# Side-chain swaps in a nanobody against S-adenosylmethionine decarboxylase proenzyme

The target is S-adenosylmethionine decarboxylase proenzyme from Candidatus Firestonebacteria.

Target sequence: MKTIAWHISSKLHKCDPNKLNDFCFIQGVCLESVRVARFNLVNSAAYHHRLPNGKHQGISAVFIIEESHIAIYTYPEYGFAMLDILTCGSEEAAHKCHDFIVKQLKPGSIEKDNGEISGDFIPLKGWKSC

Starting nanobody, numbered sequentially: QVQLVESGGGSVQAGGSLRLSCAASGRIFSLLAMAWFRQAPGKERENVAVISRLFDTTYYAESVKGRFTISRDNAKNTVYLQMNSLKPEDTAVYYCAASTRFSSAGLSEDAVDYWGQGTQVTVSS

This is the structural model for those sequences.
Amino acid sequence: MKTIAWHISSKLHKCDPNKLNDFCFIQGVCLESVRVARFNLVNSAAYHHRLPNGKHQGISAVFIIEESHIAIYTYPEYGFAMLDILTCGSEEAAHKCHDFIVKQLKPGSIEKDNGEISGDFIPLKGWKSC
Amino acid sequence: QVQLVESGGGSVQAGGSLRLSCAASGRIFSLLAMAWFRQAPGKERENVAVISRLFDTTYYAESVKGRFTISRDNAKNTVYLQMNSLKPEDTAVYYCAASTRFSSAGLSEDAVDYWGQGTQVTVSS
């Protein structure tokens, strides 16, 4: 039995919609969480969604780290955000990353699910264990 | 896996004070809230107070506001309930609770992930 990853999925309710719709703020918070957790950023992509009237509403952002990823999706119209962290790093680092982002968004309530990805993992013939 | 151990319960005269403690151990970094519940004889268990792990946010039931204070000591992974101006209606079994959920409006029983064994508090008139 080997644990290969840790997963945290959070639903953040009753957030400030202005913070959730602030493109620079959301990206900055997520980038800083990478540093706080001592993860290594590889690449990222972010998109500030547009309504039919051209106004920006809601953000999707994904940050690829050597340890896997951080993803956030904001719904300012509901005061709601989804946060997803997958890492092959330490469980503690995953929670530090999560907790940093949550502290910046200050939700009124949180639904957090977390677990480990475990199994009898044996590398296939000709492939190396990482 | 989180374990919760309460202490500090006992008997006291009305108007007196008690301080309950709840020591948490195990994988506590998954938690977002610690709480106290109580169950009086013949009544349903009710949320008395909540403290968030990440913020300074607390919640208190109306029946205890101004009399009870929830606090924590991060170095000891321990949560406290300071109960002042105790009344006979505060007589109950008090349970420590922990959750991976948080709400500033209190914590419902079904949101609790871990319970302590409970400690009896008896307030005589």

All structures and outcomes here are computed predictions, with no binding measured.

## Step 1

In our computational screen, swapping binder arginine 27 to tyrosine, serine 103 to histidine and serine 104 to alanine is predicted to weaken binding greatly. In the starting design, Arg27 in CDR1 forms a salt bridge with target Glu91. In CDR3, Ser103 grazes target Gly108 and Ser109, and Ser104 shares a backbone hydrogen bond with Gly108. The variant cannot be placed reliably on the target, so no single swap can be blamed. The starting sequence remains the working design.

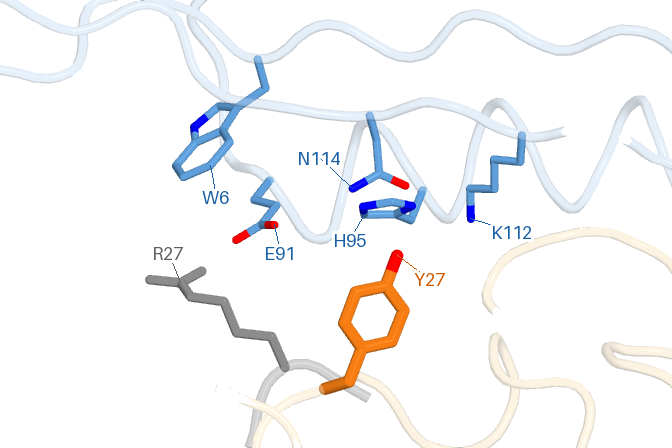
Arginine 27 (gray) to tyrosine (orange), overlaid on the earlier pose, with target Glu91, His95 and Lys112 in blue. These views use one predicted model apiece and draw its polar contacts as dashes; the text goes by what most predictions agree on, which may be fewer bonds.

## Step 2

Applied to the working design, leucine 54 to glutamine with threonine 100 to histidine is predicted to disfavor binding strongly. Binder Leu54, in CDR2, rests against Asp99, Val102 and Lys103 on a target helix, while binder Thr100 hydrogen-bonds to the backbone of target Lys112. No dependable complex emerges. A polar amide may suit the helix patch poorly, or histidine may crowd the strand. Neither swap is kept.

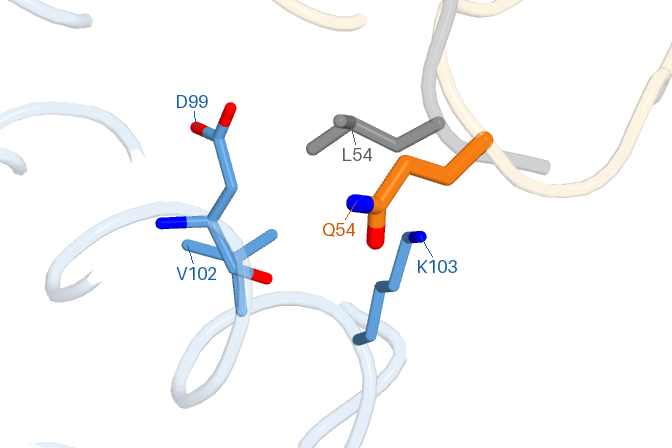
Leucine 54 to glutamine, overlaid on the earlier pose beside target Asp99, Val102 and Lys103.

## Step 3

When introduced into this binder, phenylalanine 29 to leucine, leucine 54 to alanine and arginine 101 to lysine are expected to impair binding severely. Binder Phe29 lies against target Glu91 and His95, whereas Arg101 only brushes target Ile110 and Glu111. The variant's placement is uncertain, though shrinking two hydrophobic side chains plausibly removes useful packing. The working design is unchanged.

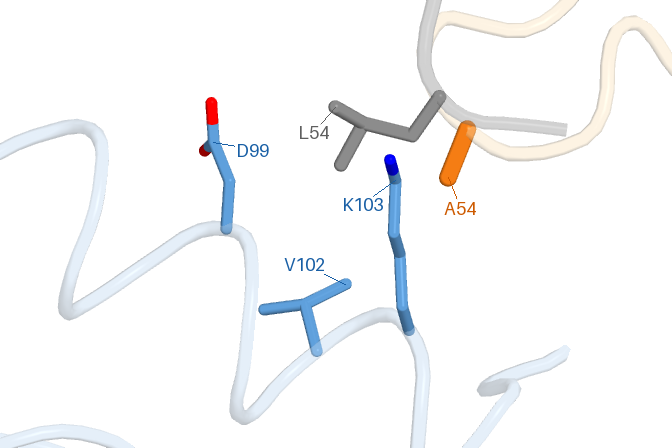
Leucine 54 to alanine, superposed on the earlier pose with target Asp99, Val102 and Lys103.

## Step 4

The variant carrying phenylalanine 29 to serine, threonine 100 to arginine and serine 103 to alanine is predicted to bind far worse. It finds no convincing position on the target and is dropped. Arginine at binder position 100 would bring bulk and positive charge near target Lys112, a possible cause that this combination cannot isolate.

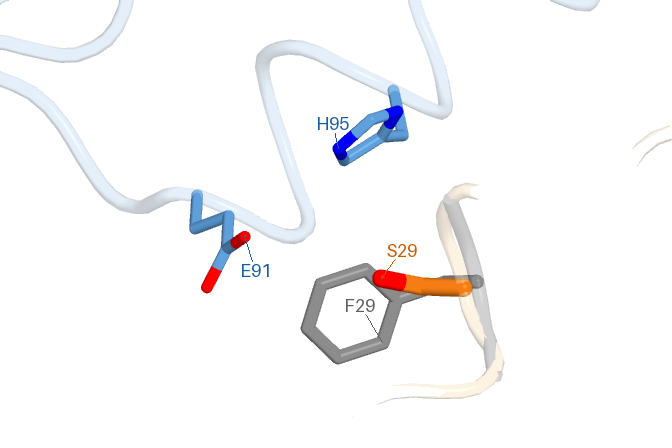
Phenylalanine 29 to serine, overlaid on the earlier pose beside target Glu91 and His95.

## Step 5

In the screen, swapping binder leucine 32 to isoleucine and phenylalanine 55 to glutamine is predicted to strengthen binding. Ile32, in CDR1, keeps the packing against target Ile110 and Lys112. Gln55, in CDR2, exchanges the ring's contacts with target Lys103 and Lys106 for a hydrogen bond to the backbone of target Pro107, so an amide may suit this loop better.

Elsewhere, binder Phe29, Ser30 and Thr100 gain contacts with target Glu92, Asn114 and Lys112, respectively. Binder Phe102 loses its packing on target Ile110, and Ser104 its bond to target Gly108. Both swaps are carried forward, their separate contributions unresolved.

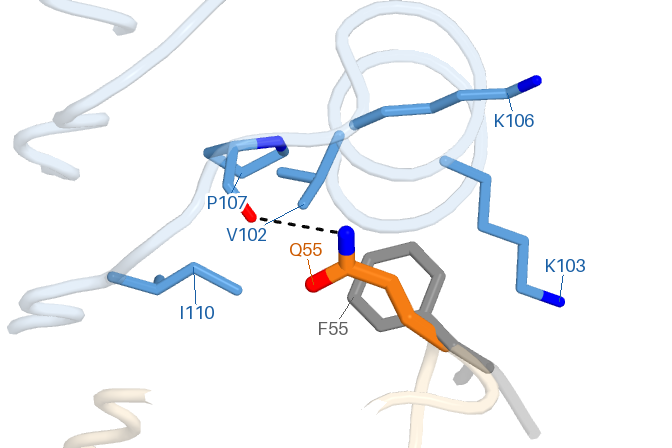
Phenylalanine 55 to glutamine, with target Lys103, Lys106 and Pro107.

## Step 6

Applied to the working design, isoleucine 32 to tyrosine with arginine 101 to isoleucine strongly disfavors modelled binding. In the working design, Arg101 now lies along target Glu111, hydrogen-bonds to the Lys112 backbone and pairs with Asp113. An isoleucine side chain cannot make such polar contacts, and tyrosine may be too large to sit against target Ile110 and Lys112. The variant yields no reliable pose and is set aside.

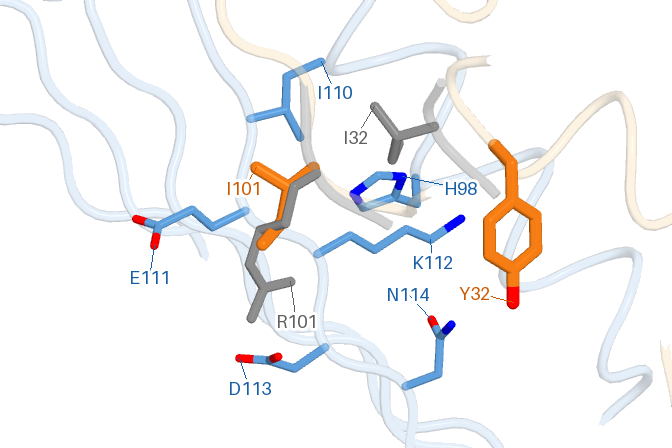
Arginine 101 to isoleucine and isoleucine 32 to tyrosine, overlaid on the earlier pose with target His98 and Ile110 to Asn114.

## Step 7

Introduced into this binder, arginine 27 to isoleucine, leucine 54 to arginine and arginine 101 to lysine are predicted to impair binding greatly. The complex is too uncertain for new contacts to be read. Isoleucine cannot maintain the salt bridge to target Glu91, and binder Arg54 would put a positive charge beside target Val102 and Lys103. None of the swaps is retained.

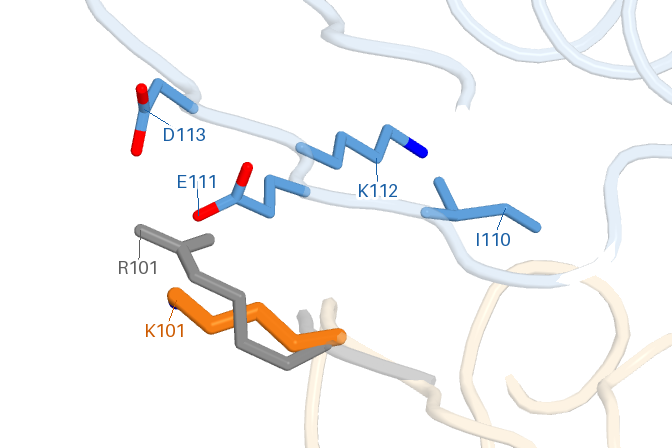
Arginine 101 to lysine, superposed on the earlier pose with target Ile110 to Asp113.

## Step 8

The variant with arginine 101 to leucine and phenylalanine 102 to glycine is expected to bind much worse. Binder Phe102 pairs its backbone with that of target Ile110. Glycine could in principle do the same, but its flexibility may loosen CDR3 just as the neighboring arginine's polar contacts are removed. No trustworthy pose is available to check this, and the working design stands.

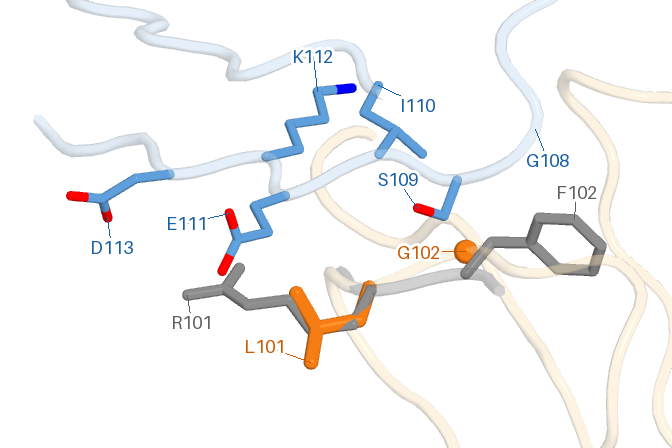
Arginine 101 to leucine and phenylalanine 102 to glycine, with target Gly108 to Asp113.

## Step 9

In our screen, binder phenylalanine 29 to serine alone is predicted to strengthen binding. The ring lies against target Glu91, Glu92 and His95. Serine preserves the His95 packing and a backbone hydrogen bond to target Lys112, while adding hydrogen bonds to Glu92 and His95. A small hydroxyl appears to match this polar helix surface better than a phenyl ring. The swap is kept, and it suggests that the loss in step 4 arises from the accompanying swaps or the earlier background.

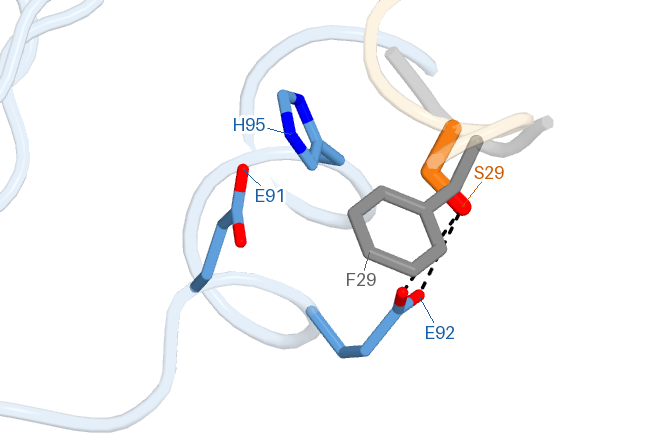
Phenylalanine 29 to serine, with target Glu91, Glu92 and His95.

## Step 10

Applied together to the working design, leucine 54 to isoleucine, phenylalanine 102 to glutamate and serine 103 to aspartate are predicted to favor binding. Binder Ile54 still covers target Asp99 and Val102 but leaves Lys103. Binder Glu102 keeps the backbone pairing with target Ile110, packs against it and adds a backbone hydrogen bond to target Ser109.

Binder Asp103 turns a marginal contact into a salt bridge with target Lys14, plus packing and a hydrogen bond with Ser109. Elsewhere, binder Gln55 settles against target Pro107, and Arg101 loses a salt bridge to target Glu111. The new charge pair is a plausible contributor, although it is not tested alone. All three swaps are adopted.

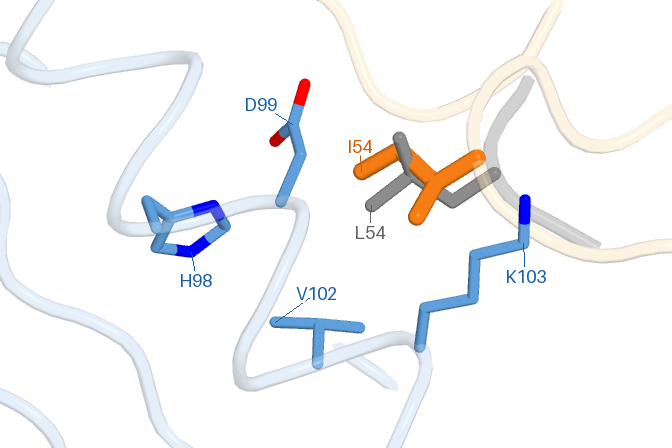
Leucine 54 to isoleucine, with target His98, Asp99, Val102 and Lys103.

## Step 11

When introduced into this binder, arginine 27 to leucine, isoleucine 32 to leucine and isoleucine 54 to arginine sharply impair predicted binding. The variant has no well-defined placement and is discarded. As in step 7, loss of the salt bridge to target Glu91 coincides with an arginine at the position facing target Val102. Leucine 32 is compatible with the starting complex, making it a less likely cause.

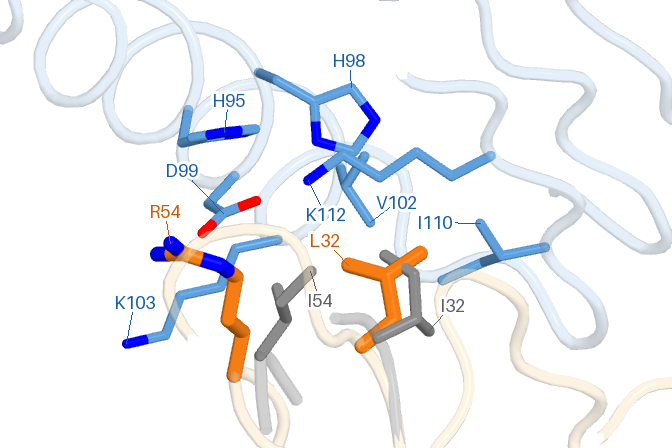
Isoleucine 54 to arginine and isoleucine 32 to leucine, overlaid on the earlier pose with target Asp99, Val102, Ile110 and Lys112.

## Step 12

The glutamate 102 to lysine variant is predicted to bind worse. Binder Lys102 retains the backbone pairing with target Ile110 and reaches the Gly108 backbone, but gives up the Ile110 packing and the Ser109 bond. Binder Gln55 loses its packing on target Pro107, and the bond from Ser104 to target Gly108, present again in the working design, disappears. Charge reversal may unsettle this lysine-rich part of the interface. Glutamate stays.

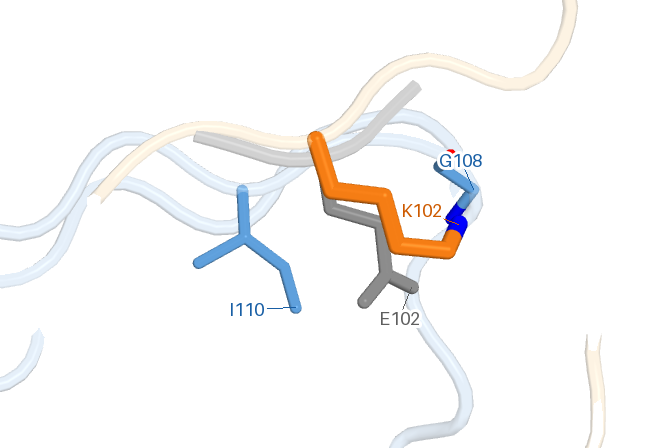
Glutamate 102 to lysine, with target Gly108 and Ile110.

## Step 13

In the screen, binder isoleucine 32 to asparagine is predicted to weaken binding greatly. Asn32 still touches target Ile110 and Lys112 and even adds a hydrogen bond to the latter. Binder Glu102 and Asp103 lose their hydrogen bonds to target Ser109, while Ile54 regains packing on target Lys103 and Arg101 its salt bridge to target Glu111. These mixed changes do not explain so large a loss, which may reflect the cost of burying an amide against nonpolar atoms. Isoleucine is retained.

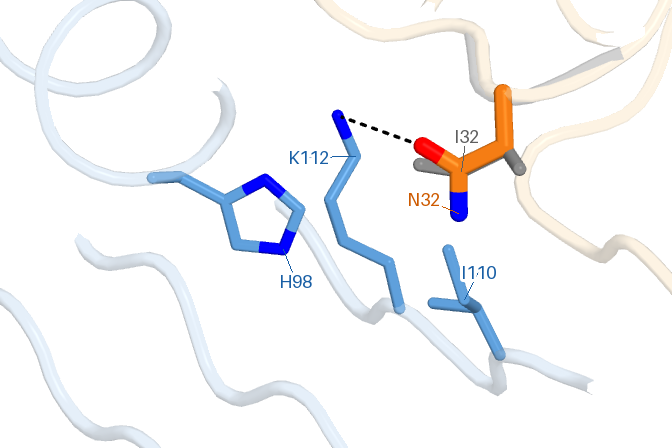
Isoleucine 32 to asparagine, with target His98, Ile110 and Lys112.

## Step 14

Applied to the working design, arginine 27 to threonine with arginine 101 to glutamine is predicted to be roughly binding-neutral. Thr27 scarcely reaches target Glu91. Gln101 stays against target Glu111 but lacks the Lys112 hydrogen bond and Asp113 salt bridge, and binder Ile54 picks up target Lys103. Both salt bridges thus appear dispensable here, perhaps because water competes for the charges. The swaps are not adopted.

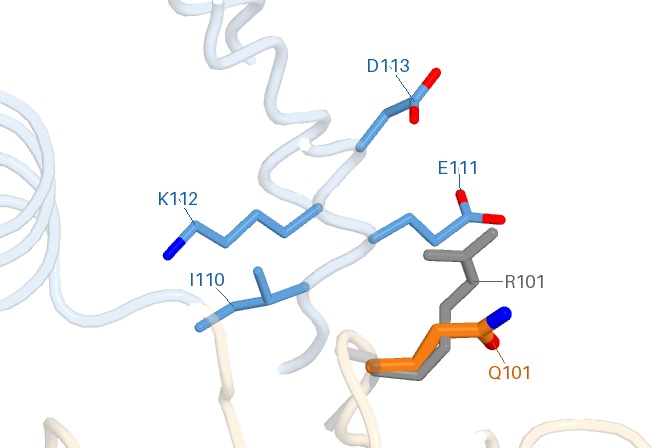
Arginine 101 to glutamine, with target Ile110 to Asp113.

## Step 15

Introduced into the current binder, isoleucine 32 to tyrosine and arginine 101 to isoleucine are expected to impair binding severely. As in step 6, no credible complex forms, and the pair is rejected. Since step 14 tolerates losing the polar contacts of binder Arg101, crowding by Tyr32 is a reasonable suspect, although a branched, nonpolar residue at 101 could also be harmful.

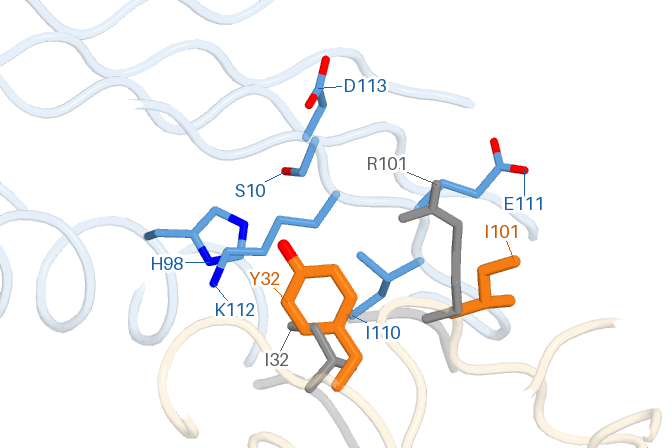
Isoleucine 32 to tyrosine and arginine 101 to isoleucine, with target His98 and Ile110 to Asp113.

## Final design and target preferences

The best design is that of step 10, predicted to bind far better than the start and modelled with a confident interface. It carries Ile32 and Gln55 from step 5, Ser29 from step 9, and Ile54, Glu102 and Asp103 from step 10.

Final sequence: QVQLVESGGGSVQAGGSLRLSCAASGRISSLIAMAWFRQAPGKERENVAVISRIQDTTYYAESVKGRFTISRDNAKNTVYLQMNSLKPEDTAVYYCAASTREDSAGLSEDAVDYWGQGTQVTVSS

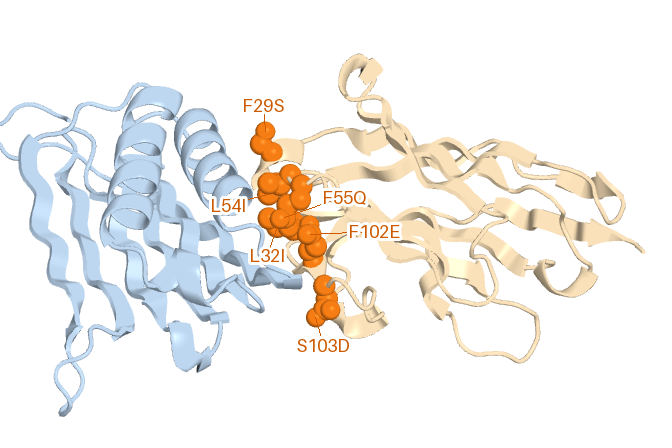
The final complex, with the target pale blue, the binder pale orange and side chains that differ from the start as orange spheres.

The predictions favor a binder that follows the target strand from Gly108 to Asn114, using backbone hydrogen bonds from binder positions 29, 30, 100, 102 and 104. Medium-sized aliphatic side chains support this pairing, with binder Ile32 against target Ile110 and Lys112, and binder Ile54 against target Asp99 and Val102.

Around them, polar binder residues are favored: serine 29 toward target Glu92, glutamine 55 toward target Pro107, and acidic residues at 102 and 103, the latter pairing with target Lys14. Of these gains, only the serine's is shown by a single swap. The binder's arginines at 27 and 101 can give way to threonine and glutamine at little predicted cost.

The predictions argue directly against asparagine at binder position 32 and lysine at 102. Less certainly, because the swaps come in combinations, they also disfavor tyrosine at 32, a polar, charged or very small residue at 54, bulky replacements for threonine 100, and glycine at 102.